The target was a bacterial protein containing an ABM domain, and the sequence used may represent just one domain of it.

Target sequence: MSKVFIRYKVRSEKVETNIKLLRAFFEELAVENRPELTYMAYQLEDRQSFVHLVNSAKDARAFAHLPSYRKFRDTLAARCIDAPEMCGIELIGAFGQSDPKGIAHFK

Its site combined a helical stretch, strands and neighboring loops, with greasy side chains lying among charged ones. The binder was a 69-residue helical miniprotein.

Starting design: MTEKDVRKFFAFMMRHGNDFGVSAEEAQRVFDRKFREFVRRTGSSSGRYSSEQVADFLREVLEALERLA

Structure prediction before any mutation:
Amino acid sequence: MSKVFIRYKVRSEKVETNIKLLRAFFEELAVENRPELTYMAYQLEDRQSFVHLVNSAKDARAFAHLPSYRKFRDTLAARCIDAPEMCGIELIGAFGQSDPKGIAHFK
Amino acid sequence: MTEKDVRKFFAFMMRHGNDFGVSAEEAQRVFDRKFREFVRRTGSSSGRYSSEQVADFLREVLEALERLA
Repeated sequence: MSKVFIRYKVRSEKVETNIKLLRAFFEELAVENRPELTYMAYQLEDRQSFVHLVNSAKDARAFAHLPSYRKFRDTLAARCIDAPEMCGIELIGAFGQSDPKGIAHFK
Repeated sequence: MTEKDVRKFFAFMMRHGNDFGVSAEEAQRVFDRKFREFVRRTGSSSGRYSSEQVADFLREVLEALERLA
């Protein structure tokens, strides 16, 4: 099982492209069954930084094969100012009135 | 980008969104061989590479790993 935090900053002229690629990825995720995958992607207030919070029982196998994800991944270095920061995370607590995985909080 | 940035990108790709059937050690050996070739063919005296050069290089590495799987 993989629980990770990812943060990266994209060049200002690549922000819209990054969002479009991410939206395509989430559209593809929505049409197929994903065993125990929670994937959240956020744009930060500076508009150029992005954070992904990912929890997967099958690690990358839950999404890495998807064409939309591969397109996002394969072109990411061309959009980024610096290499993404990545680290493992552990859930300490959660609170909300929706899906236990927290997905509904981020619609 | 520097060599350190390229290695950090590779580590990110291996940890996140990678579904290859190769060991971390084998993946690192492929990266190191390909990176030596990349450094040689770019001829950079500054040790810095454009984002486009890095993206193309990393795609080459990922394709090589997929062939091994």

At the outset, the binder's first helix and the following loop lay against target residues including Ile6, Leu76, Pro84 and Met86, while its third helix met the target helix running through Arg70, Arg73 and Ala78. Every structure and binding effect described here was computed, and however believable, none was measured.

## Candidate 1: Phe9Tyr

Phe9Tyr, in the binder's first helix, was predicted to bind worse than the starting design. The phenylalanine had rested on target Leu76, Ala77, Cys80, Ala83 and Pro84, whereas tyrosine yielded no reliable model of the complex. Perhaps this largely nonpolar patch offered the added hydroxyl no partner.

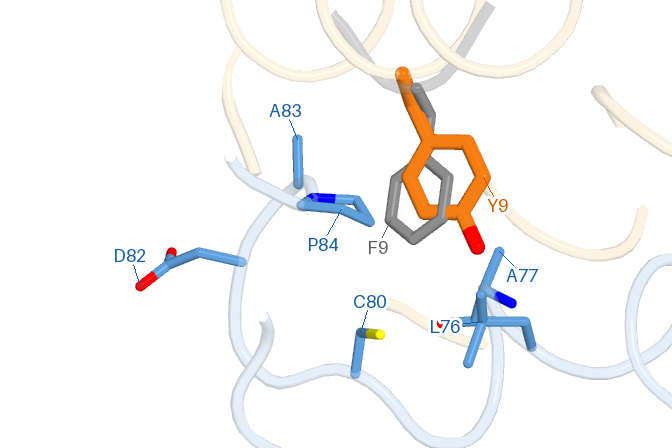
Phe9Tyr beside target Leu76, Cys80 and Pro84, with the old side chain gray, the new one orange and target residues blue. In every panel, a dashed line is a polar contact in that particular model; some don't hold up in repeat predictions, and the text doesn't count them.

## Candidate 2: Asp5Pro and Ala55Phe

With Asp5Pro and Ala55Phe together, computed binding went down. In the first helix, Asp5 had sat near the like charge of target Asp82; in the third, Ala55 had nestled against target Ala77 and Ala78. The new binder could not be placed with confidence. Proline may have disturbed its helix, or phenylalanine may have crowded a close fit.

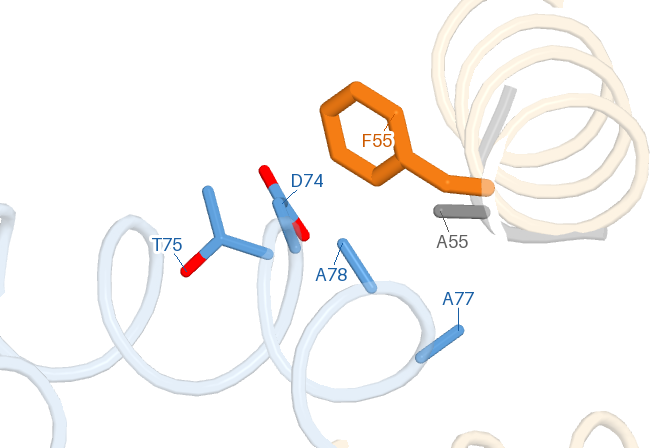
Ala55Phe near target Asp74, Ala77 and Ala78.

## Candidate 3: Asn18Asp

Asn18Asp left predicted binding about the same. This loop residue had only grazed target Ala60 and Ala64, and aspartate still brushed Ala64. Binder Gly17 lost its backbone hydrogen bond to target Arg73, and binder Asp19 left target Arg61, apparently at little cost.

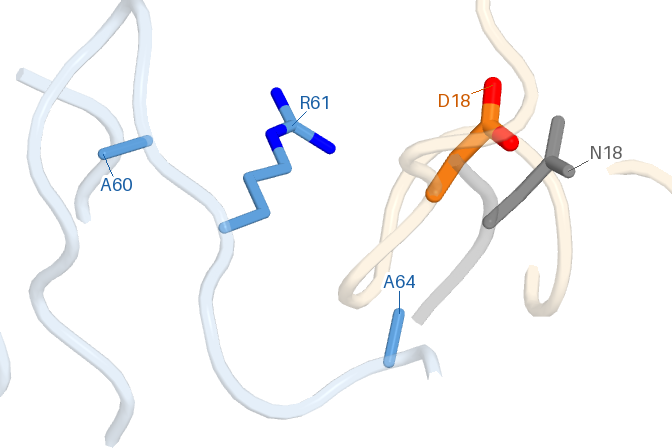
Asn18Asp with target Ala60, Arg61 and Ala64.

## Candidate 4: Phe9Tyr and His16Glu

Pairing Phe9Tyr with His16Glu was expected to give a weaker binder. His16, just past the first helix, had lain among target Ile6, Tyr39, Val54, Phe63, Tyr69 and Met86, hydrogen-bonding to Tyr39. No dependable arrangement emerged for the pair. Burying a charge there would probably be costly, but Phe9Tyr alone had already brought a predicted loss.

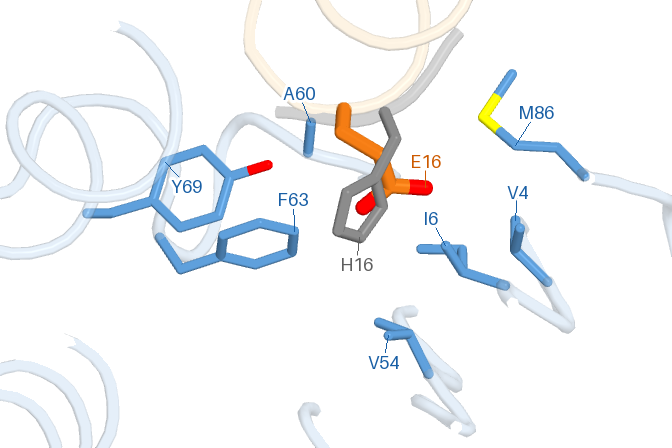
His16Glu among target Ile6, Val54, Phe63 and Tyr69.

## Candidate 5: Glu66Gly

Computed binding hardly moved with Glu66Gly, near the end of the third helix. Glycine gave up the salt bridge to target Arg70, and binder Leu62 slipped off target Arg73, while binder Asp19 shifted from target Arg61 to Ala64 and His65. The bridge seemed dispensable, as water-exposed ones often are.

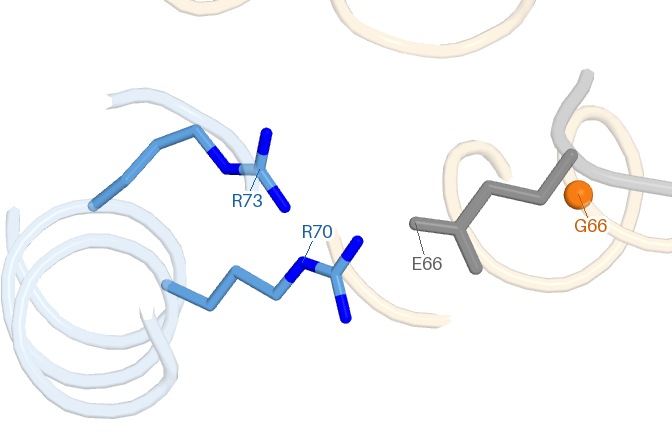
Glu66Gly opposite target Arg70 and Arg73.

## Candidate 6: Phe9Trp

Phe9Trp was predicted to stabilize the complex. Tryptophan kept all of phenylalanine's partners and also reached target Asp82, while binder Ser51 gained a hydrogen bond to the backbone of target Ala78. The broader ring probably covered the patch more fully, without tyrosine's protruding hydroxyl. This became the working design.

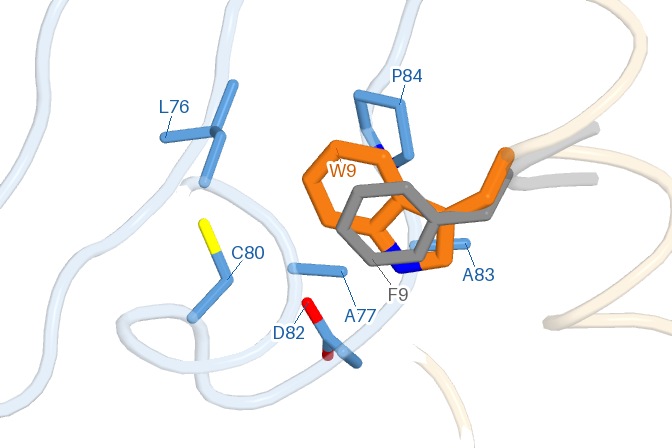
Phe9Trp beside target Leu76, Cys80, Asp82 and Pro84.

## Candidate 7: Met1Asp and Asn18Tyr

Met1Asp with Asn18Tyr brought a predicted loss against the working design. The binder's opening methionine had touched target Asp82, but aspartate held no lasting contact, possibly because like charges repel. Tyr18 leaned on target Arg73, where asparagine had merely skimmed Ala60, Arg61 and Ala64. Either replacement could have been responsible.

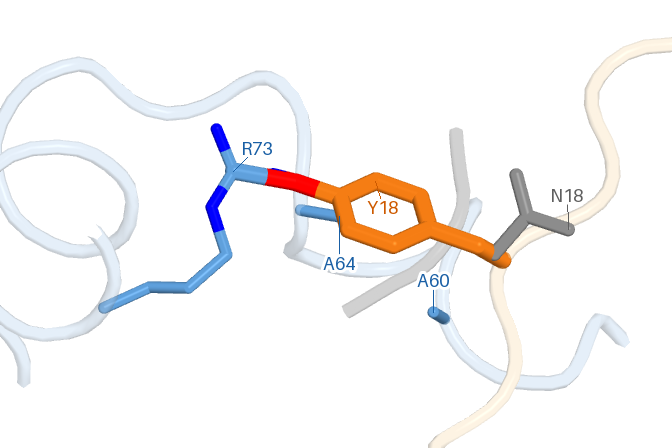
Asn18Tyr with target Ala60, Ala64 and Arg73.

## Candidate 8: Ser44Asn

Ser44Asn made no real difference to computed binding. Neither side chain engaged the target from this loop. Binder Trp9 lost touch with target Asp82, suggesting that this contact was not what mattered most about the tryptophan.

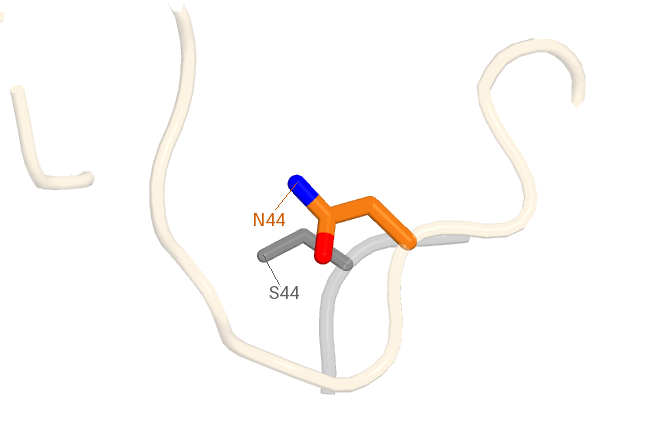
Ser44Asn, with no target residue close enough to draw.

## Candidate 9: Ser51Ala

Ser51Ala, in the third helix, was predicted to bind about as well as the working design. Alanine still rested on target Ala78, but could not make serine's hydrogen bonds to target Arg11 and the Ala78 backbone. Binder Trp9 again left target Asp82. Those hydrogen bonds may have offered little over bonding to water.

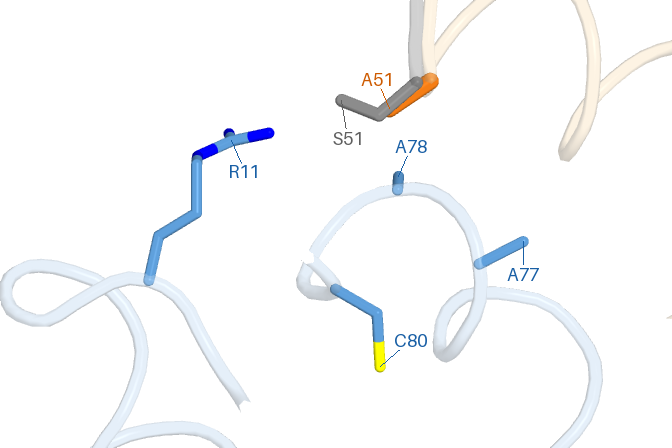
Ser51Ala near target Arg11 and Ala78.

## Candidate 10: His16Phe and Arg59Lys

Computed binding went up with His16Phe and Arg59Lys. Phenylalanine kept target Ile6, Phe63 and Tyr69 and picked up Val4 and Met86, letting go of Val54 and of Tyr39 with its hydrogen bond. In the third helix, Arg59 had grazed target Asp74, and lysine made no consistent contact. A nonpolar ring in a greasy pocket was the likelier explanation, though neither replacement was tested alone. Both joined Trp9 in the working design.

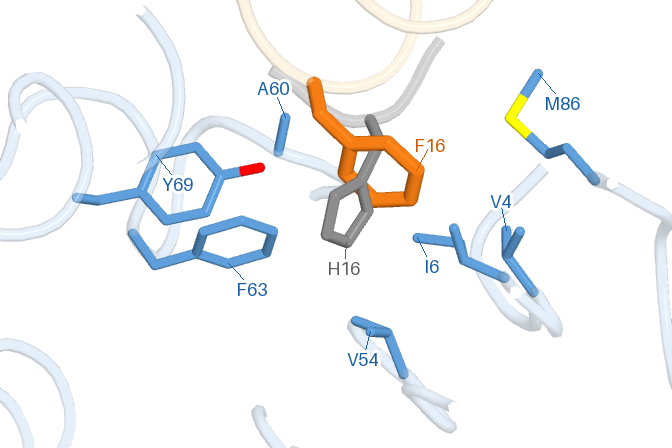
His16Phe among target Val4, Ile6, Phe63, Tyr69 and Met86.

## Candidate 11: Phe12His

Phe12His, in the first helix, was predicted to destabilize the complex. Histidine retained target Ile6 and Pro84 but traded Leu76 for Met86, which binder Phe16 no longer reached. A smaller, more polar ring was presumably a poorer match for these hydrophobic neighbors.

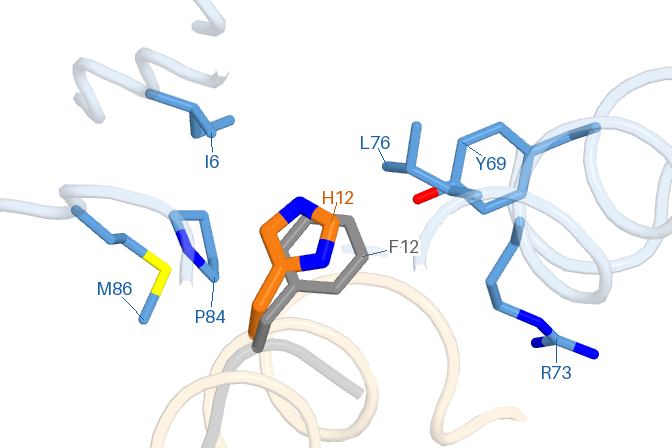
Phe12His with target Ile6, Leu76, Pro84 and Met86.

## Candidate 12: Trp9Ile and Gly17Tyr

The combination of Trp9Ile and Gly17Tyr was expected to be a weaker binder. Of tryptophan's partners, isoleucine held only target Ala77 and Ala83, abandoning Leu76, Cys80 and Pro84. Gly17 had just brushed target Arg73, and tyrosine found no stable partner. Contacts shifted elsewhere too, including a new salt bridge from binder Lys8 to target Glu85. The uncovered patch was a plausible cause, but so was losing a flexible glycine from the loop.

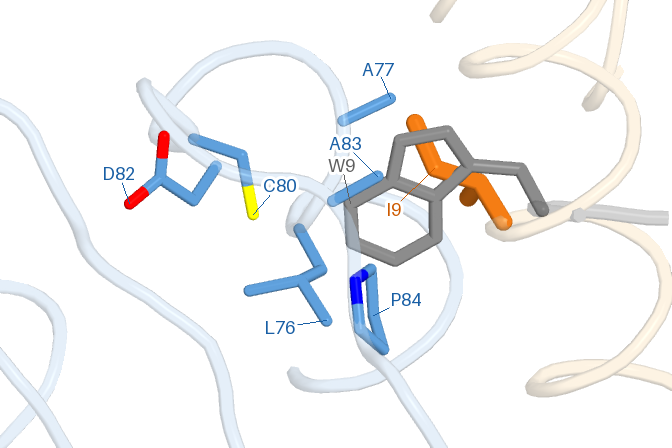
Trp9Ile beside target Leu76, Ala77, Ala83 and Pro84.

## Candidate 13: Met13Phe

Met13Phe, in the first helix, gave a predicted gain. Like methionine, phenylalanine lay against target Arg73, where an aromatic face could favor the arginine's flat, charged tip. Binder Phe12 exchanged target Leu76 for Met86, binder Phe16 reached target Tyr39, and binder Gly17 formed a backbone-to-backbone hydrogen bond with target Phe63. Binder Met1 and Asp5 lost their contacts, so a general resettling may also have contributed. Phe13 was carried into the working design.

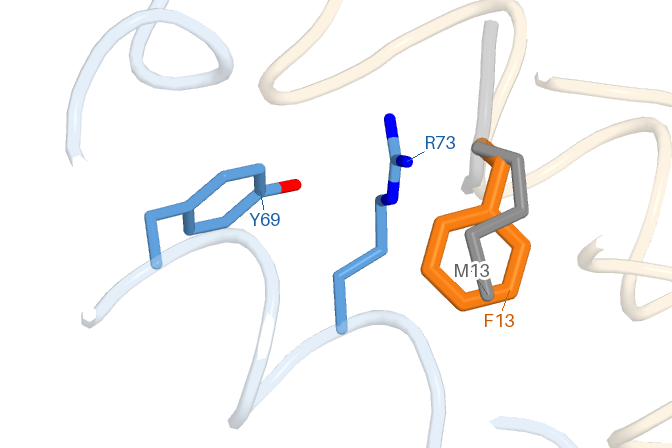
Met13Phe next to target Tyr69 and Arg73.

## Candidate 14: Arg48Glu

Reversing a loop charge with Arg48Glu left computed binding essentially level. Neither residue held on to the target. Binder Gly17 lost its bond to target Phe63, while binder Phe16 and Asp19 picked up target Val4 and Arg61, respectively.

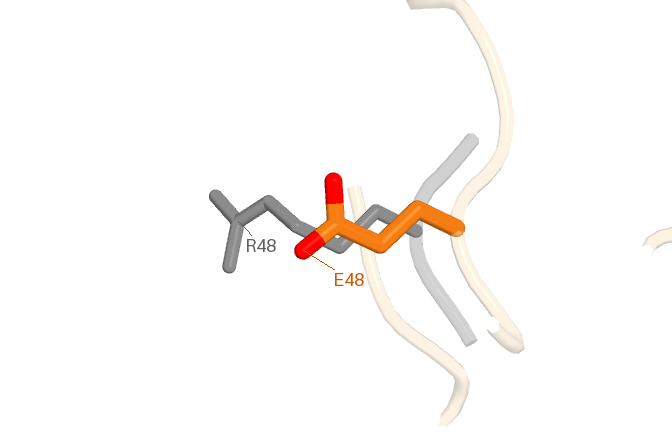
Arg48Glu, with no target residue within drawing range.

## Candidate 15: Ala11Leu

Ala11Leu, in the first helix, was predicted to bind worse. Neither side chain made sustained contact with the target. The bond between binder Gly17 and target Phe63 disappeared, but Arg48Glu had shed it without penalty, so the contacts did not explain this result.

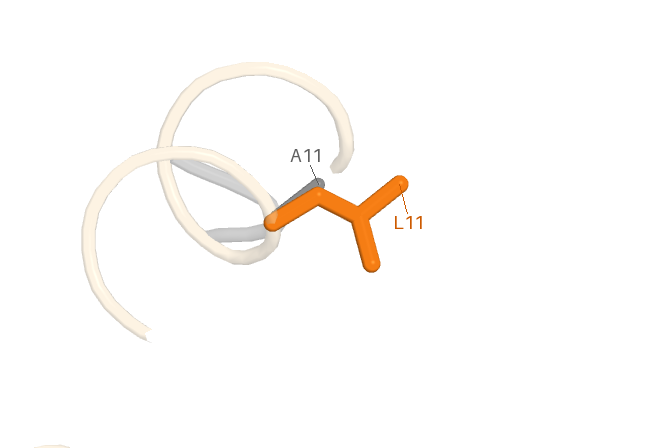
Ala11Leu, with no target residue near enough to show.

## Candidate 16: Tyr49Phe

With Tyr49Phe, predicted binding was practically unchanged. This loop position stayed clear of the target with or without its hydroxyl, and the working design stood.

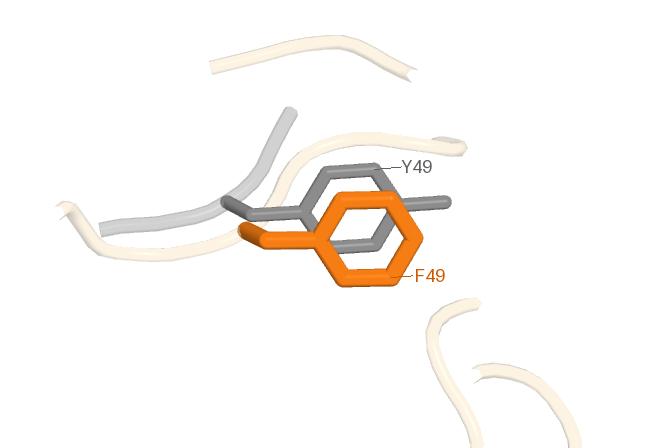
Tyr49Phe, with no neighboring target residue to draw.

## The final design and the target's preferences

The best design carried Phe9Trp, Met13Phe, His16Phe and Arg59Lys. It had a confidently modelled interface and was predicted to bind far better than the starting design.

Final design: MTEKDVRKWFAFFMRFGNDFGVSAEEAQRVFDRKFREFVRRTGSSSGRYSSEQVADFLKEVLEALERLA

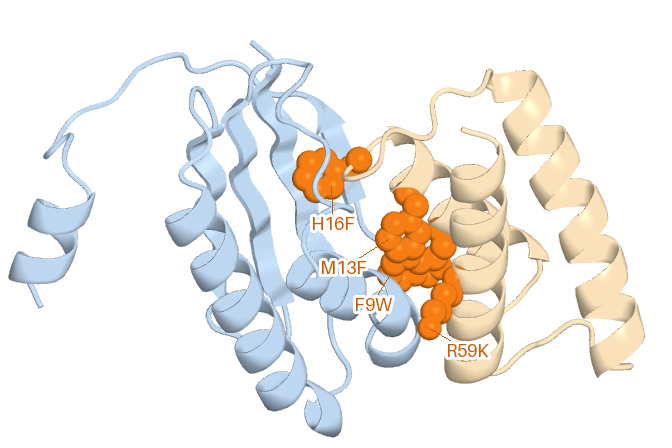
The whole final complex, with the target pale blue, the binder pale orange and side chains that differ from the start as orange spheres.

The predictions favored a run of aromatic side chains along the binder's first helix and into the next loop. Position 9 did best with tryptophan over target Leu76, Cys80 and Pro84. Phenylalanine suited position 12 against target Ile6, Pro84 and Met86, and position 13 against target Arg73. It probably also suited position 16, in the pocket lined by target Ile6, Tyr39, Val54 and Phe63. The binder's polar contacts from Ser51 and Glu66 mattered little, as did the loop replacements at 44, 48 and 49.

The predictions argued against tyrosine at 9, histidine at 12 and leucine at 11. More tentatively, since these came only in pairs, they discouraged isoleucine at 9, a negative charge at 16, and bulk in place of Gly17 or Ala55. Above all, they favored covering the target's greasy surface with large, mostly nonpolar rings.